# Side-chain swaps in an antibody Fv designed against a Magnetobacterium nucleotidyltransferase

Target, a nucleotidyltransferase from Magnetobacterium: MKDIDRIKQILNESQKELKERFGVTGIGIIGSFARGEQTPESDLDVLVSMDISVSLLEWAGAVNYLSTLLGIKVDVVPVQDIRPELKQTIMQEVIPL

Starting Fv, with heavy (HC) and light (LC) chains each numbered sequentially: VH: QVQLVQSGAEVKKPGESVKVSCKASGYGSTRFAIHWVRQAPGQGLEWMGWIIIGNGNTQYNEKFKGRVTITADKSTSTAYMELSSLRSEDTAVYYCARLSVFDGYWGQGTTVTVSS VL: DIQMTQSPSSLSASVGDRVTITCKASQNVRSFLAWYQQKPGKAPKLLISSATYLQSGVPSRFSGSGSGTDFTLTISSLQPEDFATYFCQQLGPNSVTFGQGTKVEIK

Here is the predicted structure of the unmutated complex.
């Protein structure tokens, strides 16, 4: 199991490239990794904010980039796609980078 | 547990093609990139490209573009690398690998000998 | 593309010696660098990931340091089983490149 601190370090080191290549302007860890409930099979859920002009193809590129880099399936959730009823809970539990 | 098992050694003549297989098992075997890397005798490692078995997405080293085709069969969790128009300098051990910033899993290697 | 240059290309050393191998990247690769050991006829074995993280089962005499463009693999007290070739590897978003290797031979 890769520990959360190593994942945070790698994501922090990737932020410039994520912004320049995929328009990612903010990133945070959510879900089971943020709650400390992850298993060896858990996906990494990542909350992102992006430049409004970013296409769905650039979005898919960011997912593939992170998954390939980390060797973990990464699910990317845009901040604007959070269901309103979950938003307060997610934003209180997110581990920002 | 991640495991990569490759097909056996091949002897080829110049101008022929070779297709090497890599059966992947364990966590993420169809979701993450399987890389192809070769090593000529006494030489270093040379990256050829990658494929994600589950969706067929590929990336190639420009040096090999036009001669290498990387494919996959999702139902058998197997990646393939085919190198065409073989030359004697293509004699090498060909590896498949799963590479990330955390891990490096390698197949056992497949020796391809191209002799005239 | 990113080029990885290792120094030296080869070295001779005795059991017990401290061995240092360097790897320079042509561009900033952050900490996305690995060190591998390879013995004749075998696949590469991962020693160090993310520049400094020792892999499970790898002896503590191996260590990695550096970030950005300059990286070092150190073997603090060389053992008979450490005579091998060592490679650095960077992992980029679209590609992978390897150093040319450093052969460590018995003196």
């Amino acid at each position: 199991m890769k520990d959360i601190d190593r994942i945070k370090q790698i994501l922090n080191e990737s932020q410039k490239e994520l912004k320049e290549r995929f328009g990612v302007t903010g990133i945070g860890i959510i879900g089971s990794f943020a709650r400390g409930e992850q298993t060896p099979e858990s996906d990494l859920d990542v909350l992102v904010s992006m430049d409004i002009s970013v296409s769905l193809l650039e979005w898919a590129g960011a997912v593939n980039y992170l998954s390939t880099l980390l060797g973990i399936k990464v699910d990317v959730v845009p901040v604007q796609d959070i269901r309103p009823e979950l938003k307060q809970t997610i934003m209180q539990e997110v581990i920002p980078l | 547990q991640v495991q990569l098992v490759q097909s056996g050694a091949e002897v080829k003549k110049p101008g022929e093609s070779v297709k090497v297989s890599c059966k992947a098992s364990g966590y993420g075997s169809t979701r993450f990139a399987i890389h192809w890397v070769r090593q000529a005798p006494g030489q270093g490692l040379e990256w050829m490209g990658w494929i994600i078995i589950g969706n067929g997405n590929t990336q190639y080293n420009e040096k090999f573009k036009g001669r290498v085709t990387i494919t996959a069969d999702k139902s058998t969790s197997t990646a393939y690398m085919e190198l065409s128009s073989l030359r004697s300098e293509d004699t090498a051990v060909y590896y498949c690998a799963r590479l990330s910033v955390f891990d490096g899993y390698w197949g056992q290697g497949t020796t391809v000998t191209v002799s005239s | 593309d990113i080029q990885m240059t290792q120094s030296p290309s080869s070295l001779s050393a005795s059991v017990g010696d401290r061995v240092t191998i360097t790897c320079k990247a042509s561009q900033n690769v952050r900490s996305f660098l690995a060190w591998y050991q390879q013995k004749p006829g075998k696949a590469p074995k991962l020693l160090i990931s993310s520049a400094t993280y020792l892999q499970s089962g790898v002896p503590s005499r191996f260590s990695g340091s550096g970030s950005g463009t300059d990286f070092t693999l150190t073997i603090s007290s060389l053992q008979p089983e450490d005579f091998a070739t060592y490679f650095c590897q960077q992992l980029g978003p679209n590609s992978v490149t390897f150093g040319q290797g450093t052969k460590v031979e018995i003196k």

All structures here are computer models, and all binding effects are predicted from them rather than measured.

## LC p.Leu91Tyr

LC Leu91, in CDR-L3, only grazes target Leu69. Carrying p.Leu91Tyr, the Fv is predicted to bind far worse than the starting design, which remains the running best. The mutant cannot be placed reliably on the target. One possibility is that the tyrosine hydroxyl is buried near target Leu69 without a hydrogen-bond partner.

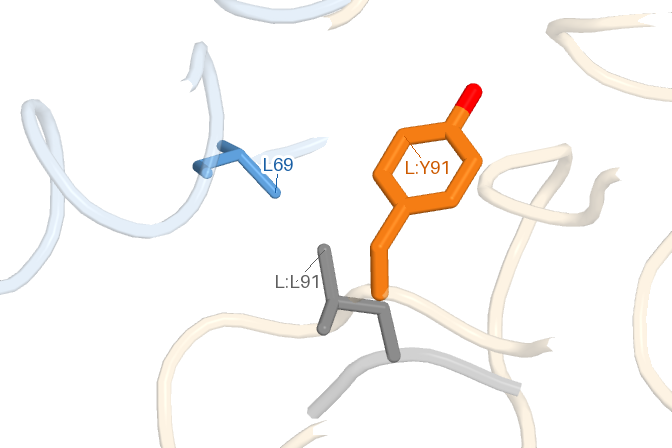
LC p.Leu91Tyr beside target Leu69, with the old side chain in gray, the new one in orange and the target in blue. In every panel, a dashed line is a polar contact in that particular model; a bond that most other predictions lack is treated as absent in the text.

## HC p.Val101Ile

HC Val101, in CDR-H3, rests against target Ile10, Leu69 and Leu70, and its backbone hydrogen-bonds to that of Leu69. The predicted effect of p.Val101Ile on binding is strongly negative, and valine stays. No dependable pose emerges. Isoleucine adds a carbon to a side chain already constrained by β-branching, which may make it hard to accommodate.

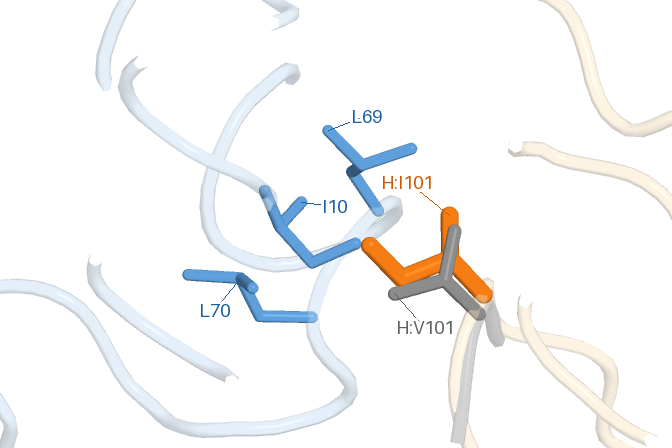
HC p.Val101Ile laid onto the earlier design's pose, with target Ile10, Leu69 and Leu70.

## HC p.Val101Ser

Serine replaces the same HC valine, which lies on target Ile10, Leu69 and Leu70. Compared with the running best, the p.Val101Ser mutant is predicted to bind worse and is set aside. Its placement is uncertain, but a small polar side chain would probably cover this hydrophobic patch poorly.

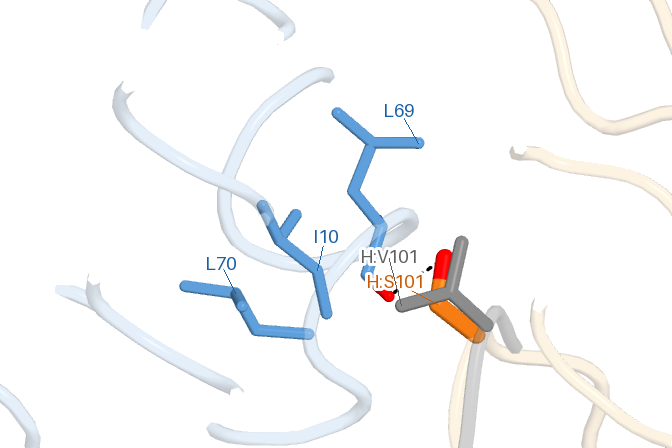
HC p.Val101Ser with target Ile10, Leu69 and Leu70.

## LC p.Tyr53Asn

LC Tyr53, in CDR-L2, lies against target Arg6 and hydrogen-bonds to target Gln9. In this Fv, p.Tyr53Asn is expected to reduce binding, so tyrosine is kept. The model leaves the new contacts unresolved. Asparagine can form hydrogen bonds, but it likely lacks the reach and the broad face that the ring offers the arginine.

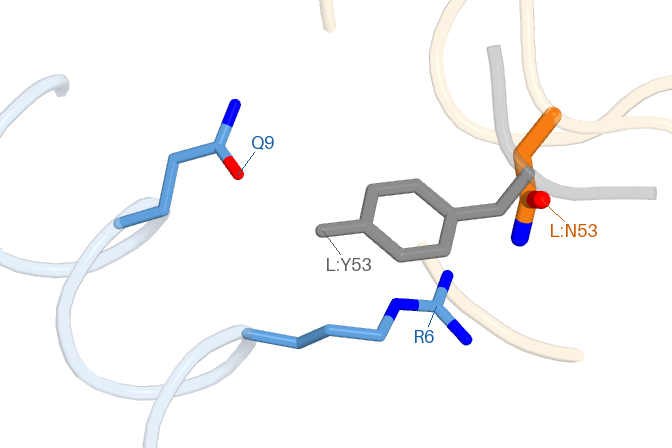
LC p.Tyr53Asn with target Arg6 and Gln9.

## HC p.Ser100Gly

HC Ser100, in CDR-H3, brushes target Thr68, Leu69, Leu70 and Gly71. With p.Ser100Gly, the Fv is computed to bind much worse than the running best, and the swap is dropped. There is no trustworthy pose to inspect. Glycine frees the backbone and may loosen the loop that presents HC Val101 and Phe102 to the target.

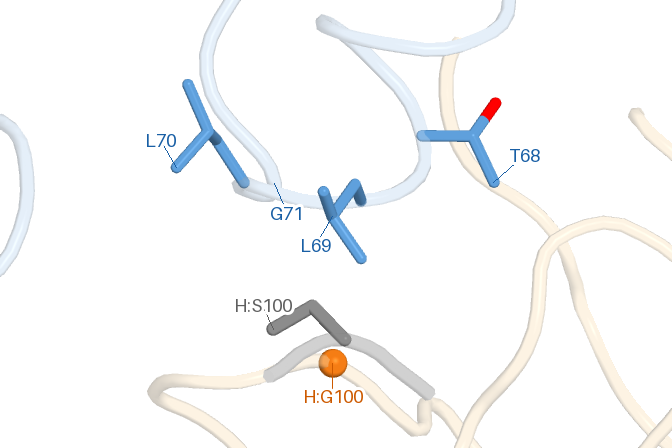
HC p.Ser100Gly with target Thr68, Leu69, Leu70 and Gly71.

## HC p.Arg31Asn

HC Arg31, in CDR-H1, leans on target Lys73. The modelled effect of p.Arg31Asn on binding is positive, and this mutant becomes the running best. HC Asn31 still contacts the lysine. The gain plausibly comes from keeping that contact while removing the repulsion between neighbouring positive charges.

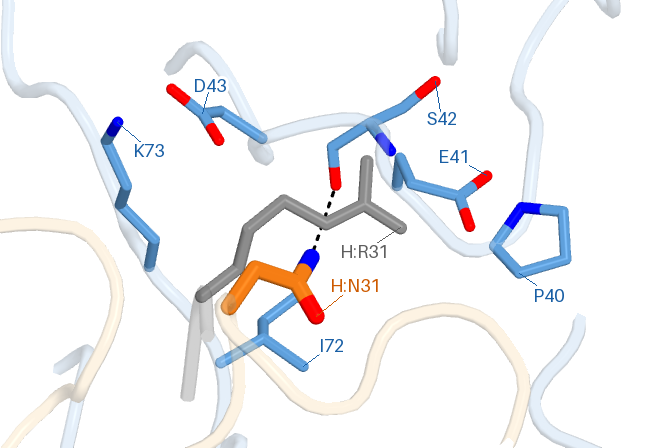
HC p.Arg31Asn, with the old binder laid onto the new pose, near target Glu41, Asp43, Ile72 and Lys73.

## HC p.Val101Ile with HC Asn31

In the new running best, HC Val101 touches target Ile10 and Leu69 and keeps its backbone hydrogen bond to Leu69. Scored against this design, the p.Val101Ile mutant has far worse predicted binding and is discarded. Its pose is again unreliable. The change in CDR-H1 apparently does nothing to help isoleucine fit.

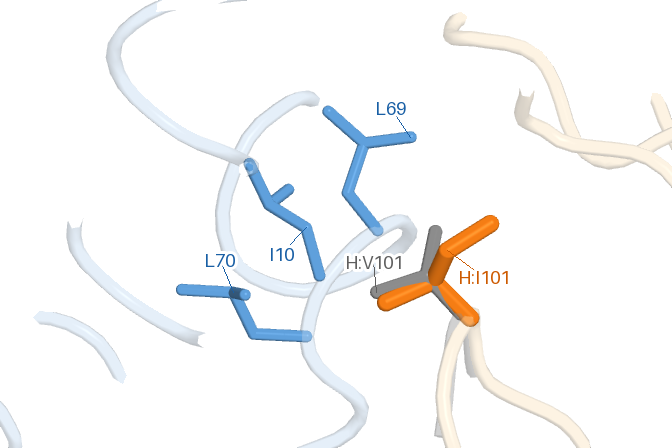
HC p.Val101Ile with target Ile10, Leu69 and Leu70.

## HC p.Ser100Thr

HC Ser100 now sits against target Leu70. In this Fv, p.Ser100Thr sharply reduces predicted binding, and serine stays. The model settles on no clear arrangement. Threonine preserves the hydroxyl, so its added methyl group may crowd the site or shift the loop's backbone.

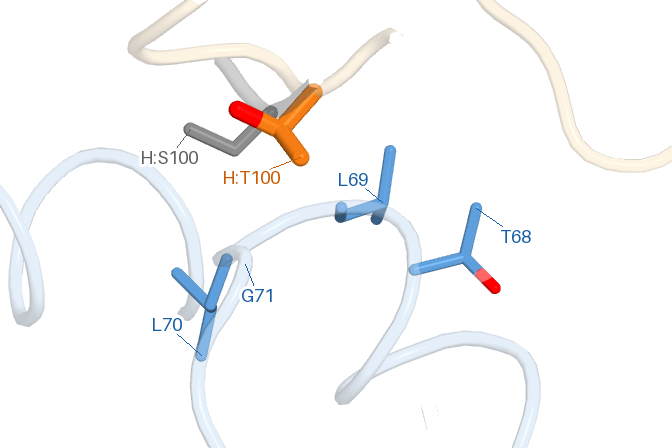
HC p.Ser100Thr with target Thr68, Leu69, Leu70 and Gly71.

## LC p.Phe32Gly

LC Phe32, in CDR-L1, contacts target Ile10, Glu13 and Leu69, spanning two helical segments. Carrying p.Phe32Gly, the Fv is expected to bind far worse than the running best, which is retained. The mutant's contacts cannot be assigned with confidence. Losing the ring probably leaves a gap over the hydrophobic patch it shares with HC Val101.

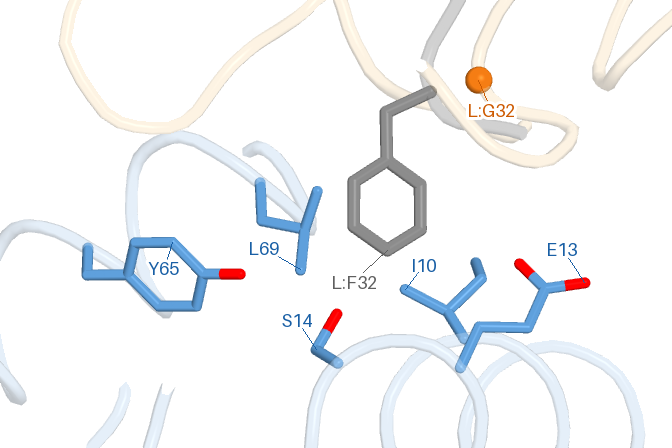
LC p.Phe32Gly with target Ile10, Glu13, Ser14, Tyr65 and Leu69.

## HC p.Ser100Lys

Lysine replaces HC Ser100, the neighbour of target Leu70. The computed effect of p.Ser100Lys on binding is strongly negative, and the swap is not kept. No reliable complex results, though a long, charged side chain seems ill suited beside a leucine. Together with glycine and threonine, this suggests a position that needs a small residue without glycine's flexibility.

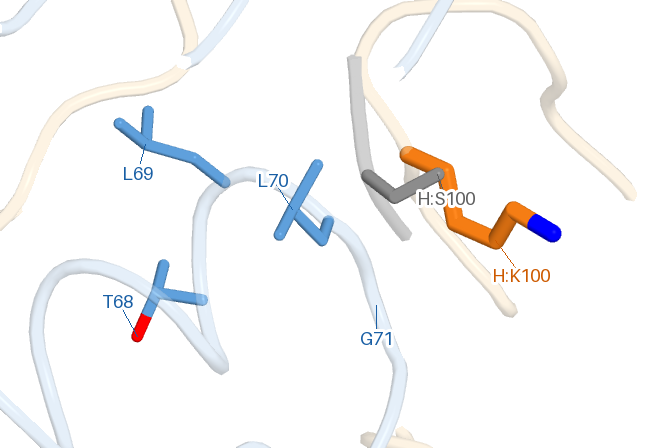
HC p.Ser100Lys with target Thr68, Leu69, Leu70 and Gly71.

## HC p.Arg98Lys

HC Arg98, at the base of CDR-H3, has no persistent contact with the target. Set against the running best, the p.Arg98Lys mutant is predicted to bind about equally well, so arginine remains.

HC Lys98 hydrogen-bonds to the backbone of target Gly71. Elsewhere, HC Trp50 and Ile52 gain contact with target Thr68 and HC Asn57 hydrogen-bonds to target Asn64, while HC Phe32 loses touch with target Ile72. These changes do not explain the neutral result, and they show that added contacts need not improve a design.

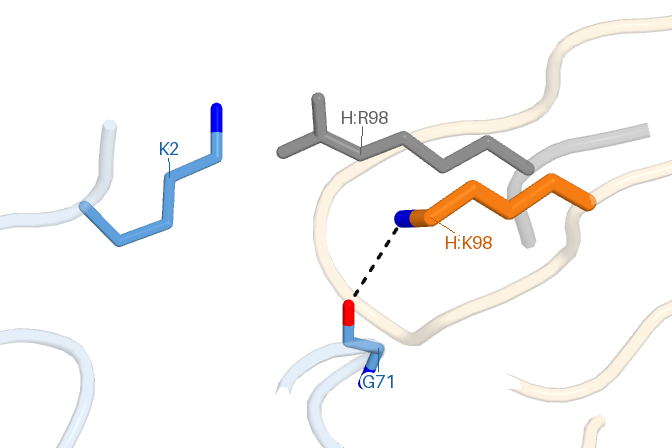
HC p.Arg98Lys with target Lys2 and Gly71.

## LC p.Leu91Phe

LC Leu91 still makes only glancing contact with target Leu69. In this Fv, p.Leu91Phe is predicted to boost binding, and it joins HC Asn31 in the running best.

LC Phe91 settles against target Thr68 and Leu69. Hydrogen bonds are lost from LC Arg30 to the backbone of target Glu13 and from LC Asn94 to target Arg21, but the fuller packing appears to outweigh them. The contrast with tyrosine points to the hydroxyl as the earlier liability, although that swap was made in the starting design.

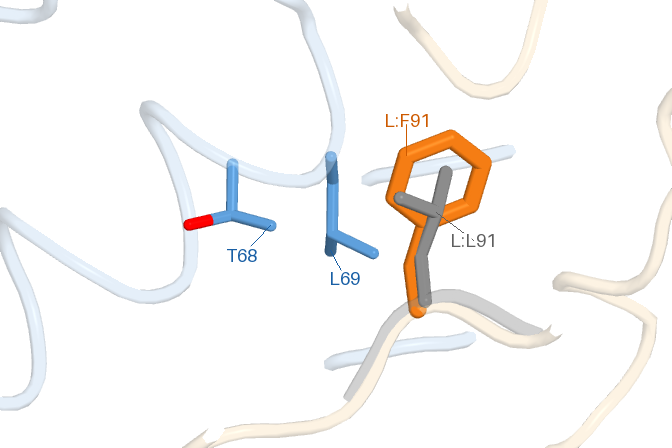
LC p.Leu91Phe with target Thr68 and Leu69.

## HC p.Val101Ile with HC Asn31 and LC Phe91

HC Val101 continues to touch target Ile10 and Leu69, with its backbone bonded to Leu69. Bearing p.Val101Ile, the Fv is once more predicted to bind far worse than the running best, and valine is retained.

This time the contacts can be read: HC Ile101 keeps those of valine, and LC Ser31 gains a backbone hydrogen bond with target Glu13. Nothing in them accounts for the loss. Strain from fitting the larger β-branched side chain remains a conjecture.

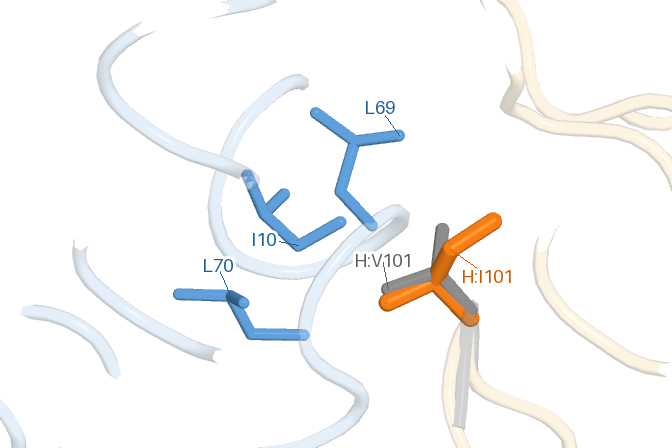
HC p.Val101Ile beside target Ile10, Leu69 and Leu70.

## HC p.Ala33Lys

HC Ala33, in CDR-H1, shares a backbone-to-backbone hydrogen bond with target Gly71. The expected effect of p.Ala33Lys on binding is strongly negative, so alanine stays.

HC Lys33 keeps that bond, contacts target Ser67 and Thr68, and hydrogen-bonds to Thr68. HC Phe32 gains contact with target Gly71, and LC Ser31 and Pro93 gain backbone hydrogen bonds with target Glu13 and Thr68, respectively. However, HC Trp50 loses its packing against target Asn64 and Ser67 and its hydrogen bond to Thr68. The lysine probably displaces the tryptophan, putting a partly buried charge where a broad ring lay.

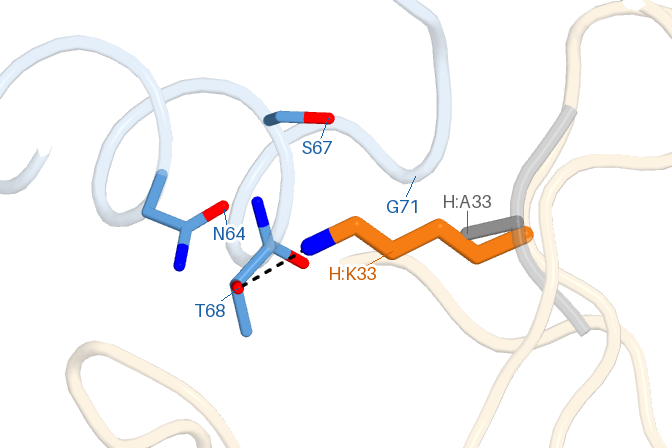
HC p.Ala33Lys with target Asn64, Ser67, Thr68 and Gly71.

## LC p.Val96Asn

LC Val96, in CDR-L3, lies just within reach of target Thr68. Assessed against the running best, the p.Val96Asn mutant has worse computed binding and is dropped. LC Asn96 is equally marginal to the threonine, and LC Arg30 regains its hydrogen bond to the backbone of target Glu13. The contacts leave the decline unexplained, though an amide may be poorly satisfied where the two antibody chains typically meet.

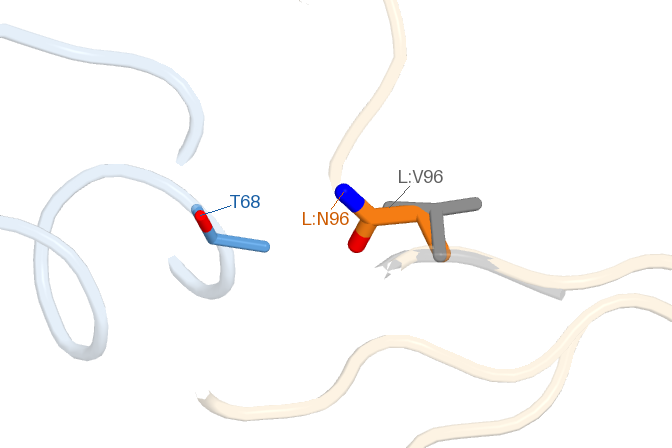
LC p.Val96Asn with target Thr68.

## HC p.Asn55Asp

HC Asn55, in CDR-H2, skims target Lys73. In this Fv, p.Asn55Asp improves predicted binding and is carried into the running best. HC Asp55 packs against the lysine and forms a salt bridge with it, while HC Asn57 gains a hydrogen bond to target Asn64. Because aspartate and asparagine are nearly the same size, the added negative charge is the likely cause.

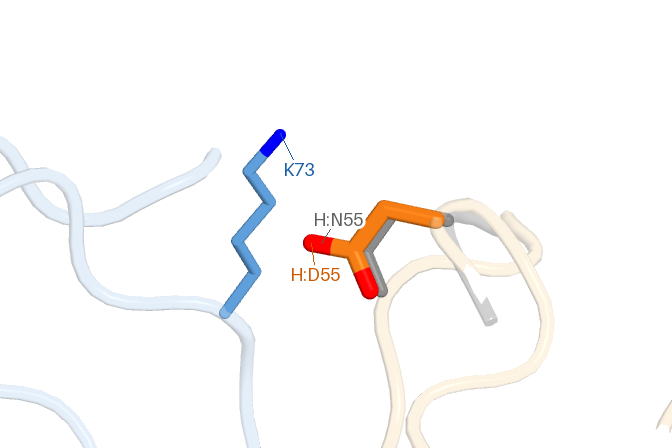
HC p.Asn55Asp with target Lys73.

## HC p.Val101Leu

Leucine replaces HC Val101, which contacts target Ile10 and Leu69 and bonds to the Leu69 backbone. Carrying p.Val101Leu, the Fv is predicted to bind much like the running best, and valine stays. HC Leu101 preserves these contacts and adds a backbone hydrogen bond with target Arg6. Leucine matches isoleucine in size but branches farther from the backbone, so shape probably explains their different outcomes.

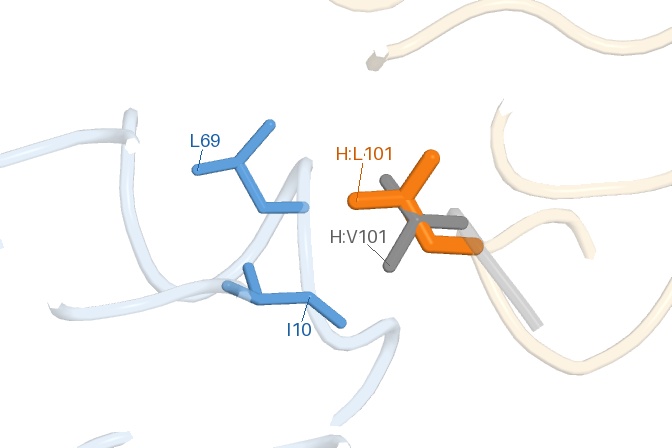
HC p.Val101Leu with target Ile10 and Leu69.

## LC p.Ser31His

LC Ser31, in CDR-L1, hydrogen-bonds to target Glu13. The modelled effect of p.Ser31His on binding is negative, and serine is kept. LC His31 also hydrogen-bonds to the glutamate and adds packing against it, so the contacts offer no explanation. The ring may cost more to position and desolvate than it returns.

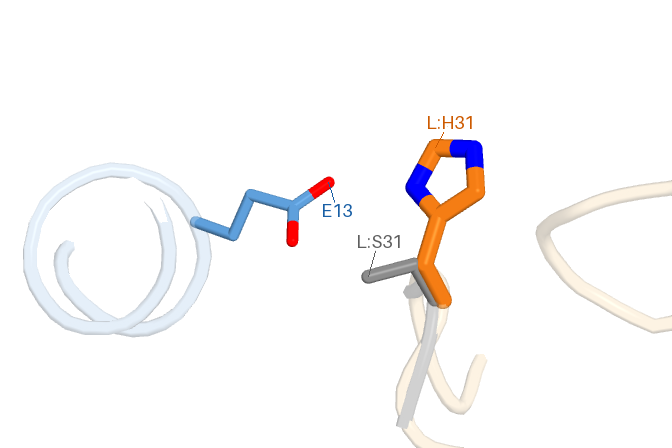
LC p.Ser31His with target Glu13.

## HC p.Arg31Asn, HC p.Asn55Asp and LC p.Leu91Phe together

The overall best design carries these three swaps. It is predicted to bind far better than the starting Fv, and its interface is modelled with moderate confidence.

Final sequences: VH: QVQLVQSGAEVKKPGESVKVSCKASGYGSTNFAIHWVRQAPGQGLEWMGWIIIGDGNTQYNEKFKGRVTITADKSTSTAYMELSSLRSEDTAVYYCARLSVFDGYWGQGTTVTVSS VL: DIQMTQSPSSLSASVGDRVTITCKASQNVRSFLAWYQQKPGKAPKLLISSATYLQSGVPSRFSGSGSGTDFTLTISSLQPEDFATYFCQQFGPNSVTFGQGTKVEIK

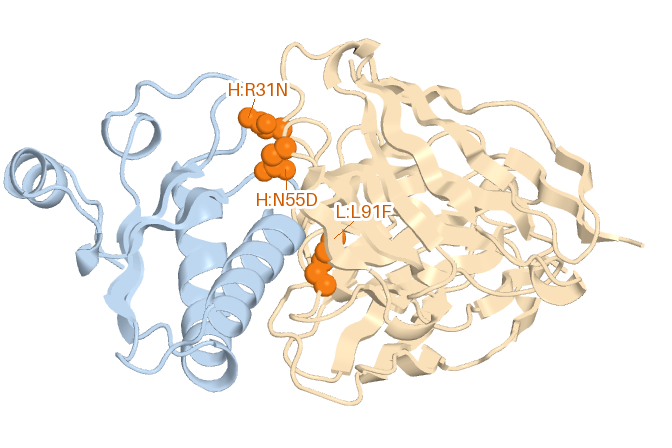
The whole final complex, with the target in pale blue, the Fv in pale orange and the side chains that differ from the start as orange spheres.

The predictions favor close hydrophobic cover of target Ile10, Leu69 and Leu70, supplied by HC Val101, HC Phe102 and LC Phe32, with LC Phe91 extending it to target Thr68. HC position 101 suits valine or leucine, HC position 100 suits serine, and LC position 91 suits a ring without a hydroxyl.

Around this patch, they favor complementary polar residues. Near target Lys73, these are an acidic HC Asp55 and a neutral HC Asn31, which in the final model hydrogen-bonds to target Asp43 and to the Lys73 backbone. LC Tyr53 covers target Arg6, LC Ser31 bonds to target Glu13, and a small HC Ala33 appears to leave HC Trp50 room against target Asn64, Ser67 and Thr68. Salt bridges also join HC Asp103 to target Lys2 and LC Arg30 to target Glu17, although no swap tests them.

The predictions disfavor arginine at HC position 31, lysine at HC position 33, isoleucine or serine at HC position 101, and every replacement tried for HC Ser100. They also weigh against removing the rings of LC Phe32 or Tyr53, and against LC His31, Tyr91 or Asn96.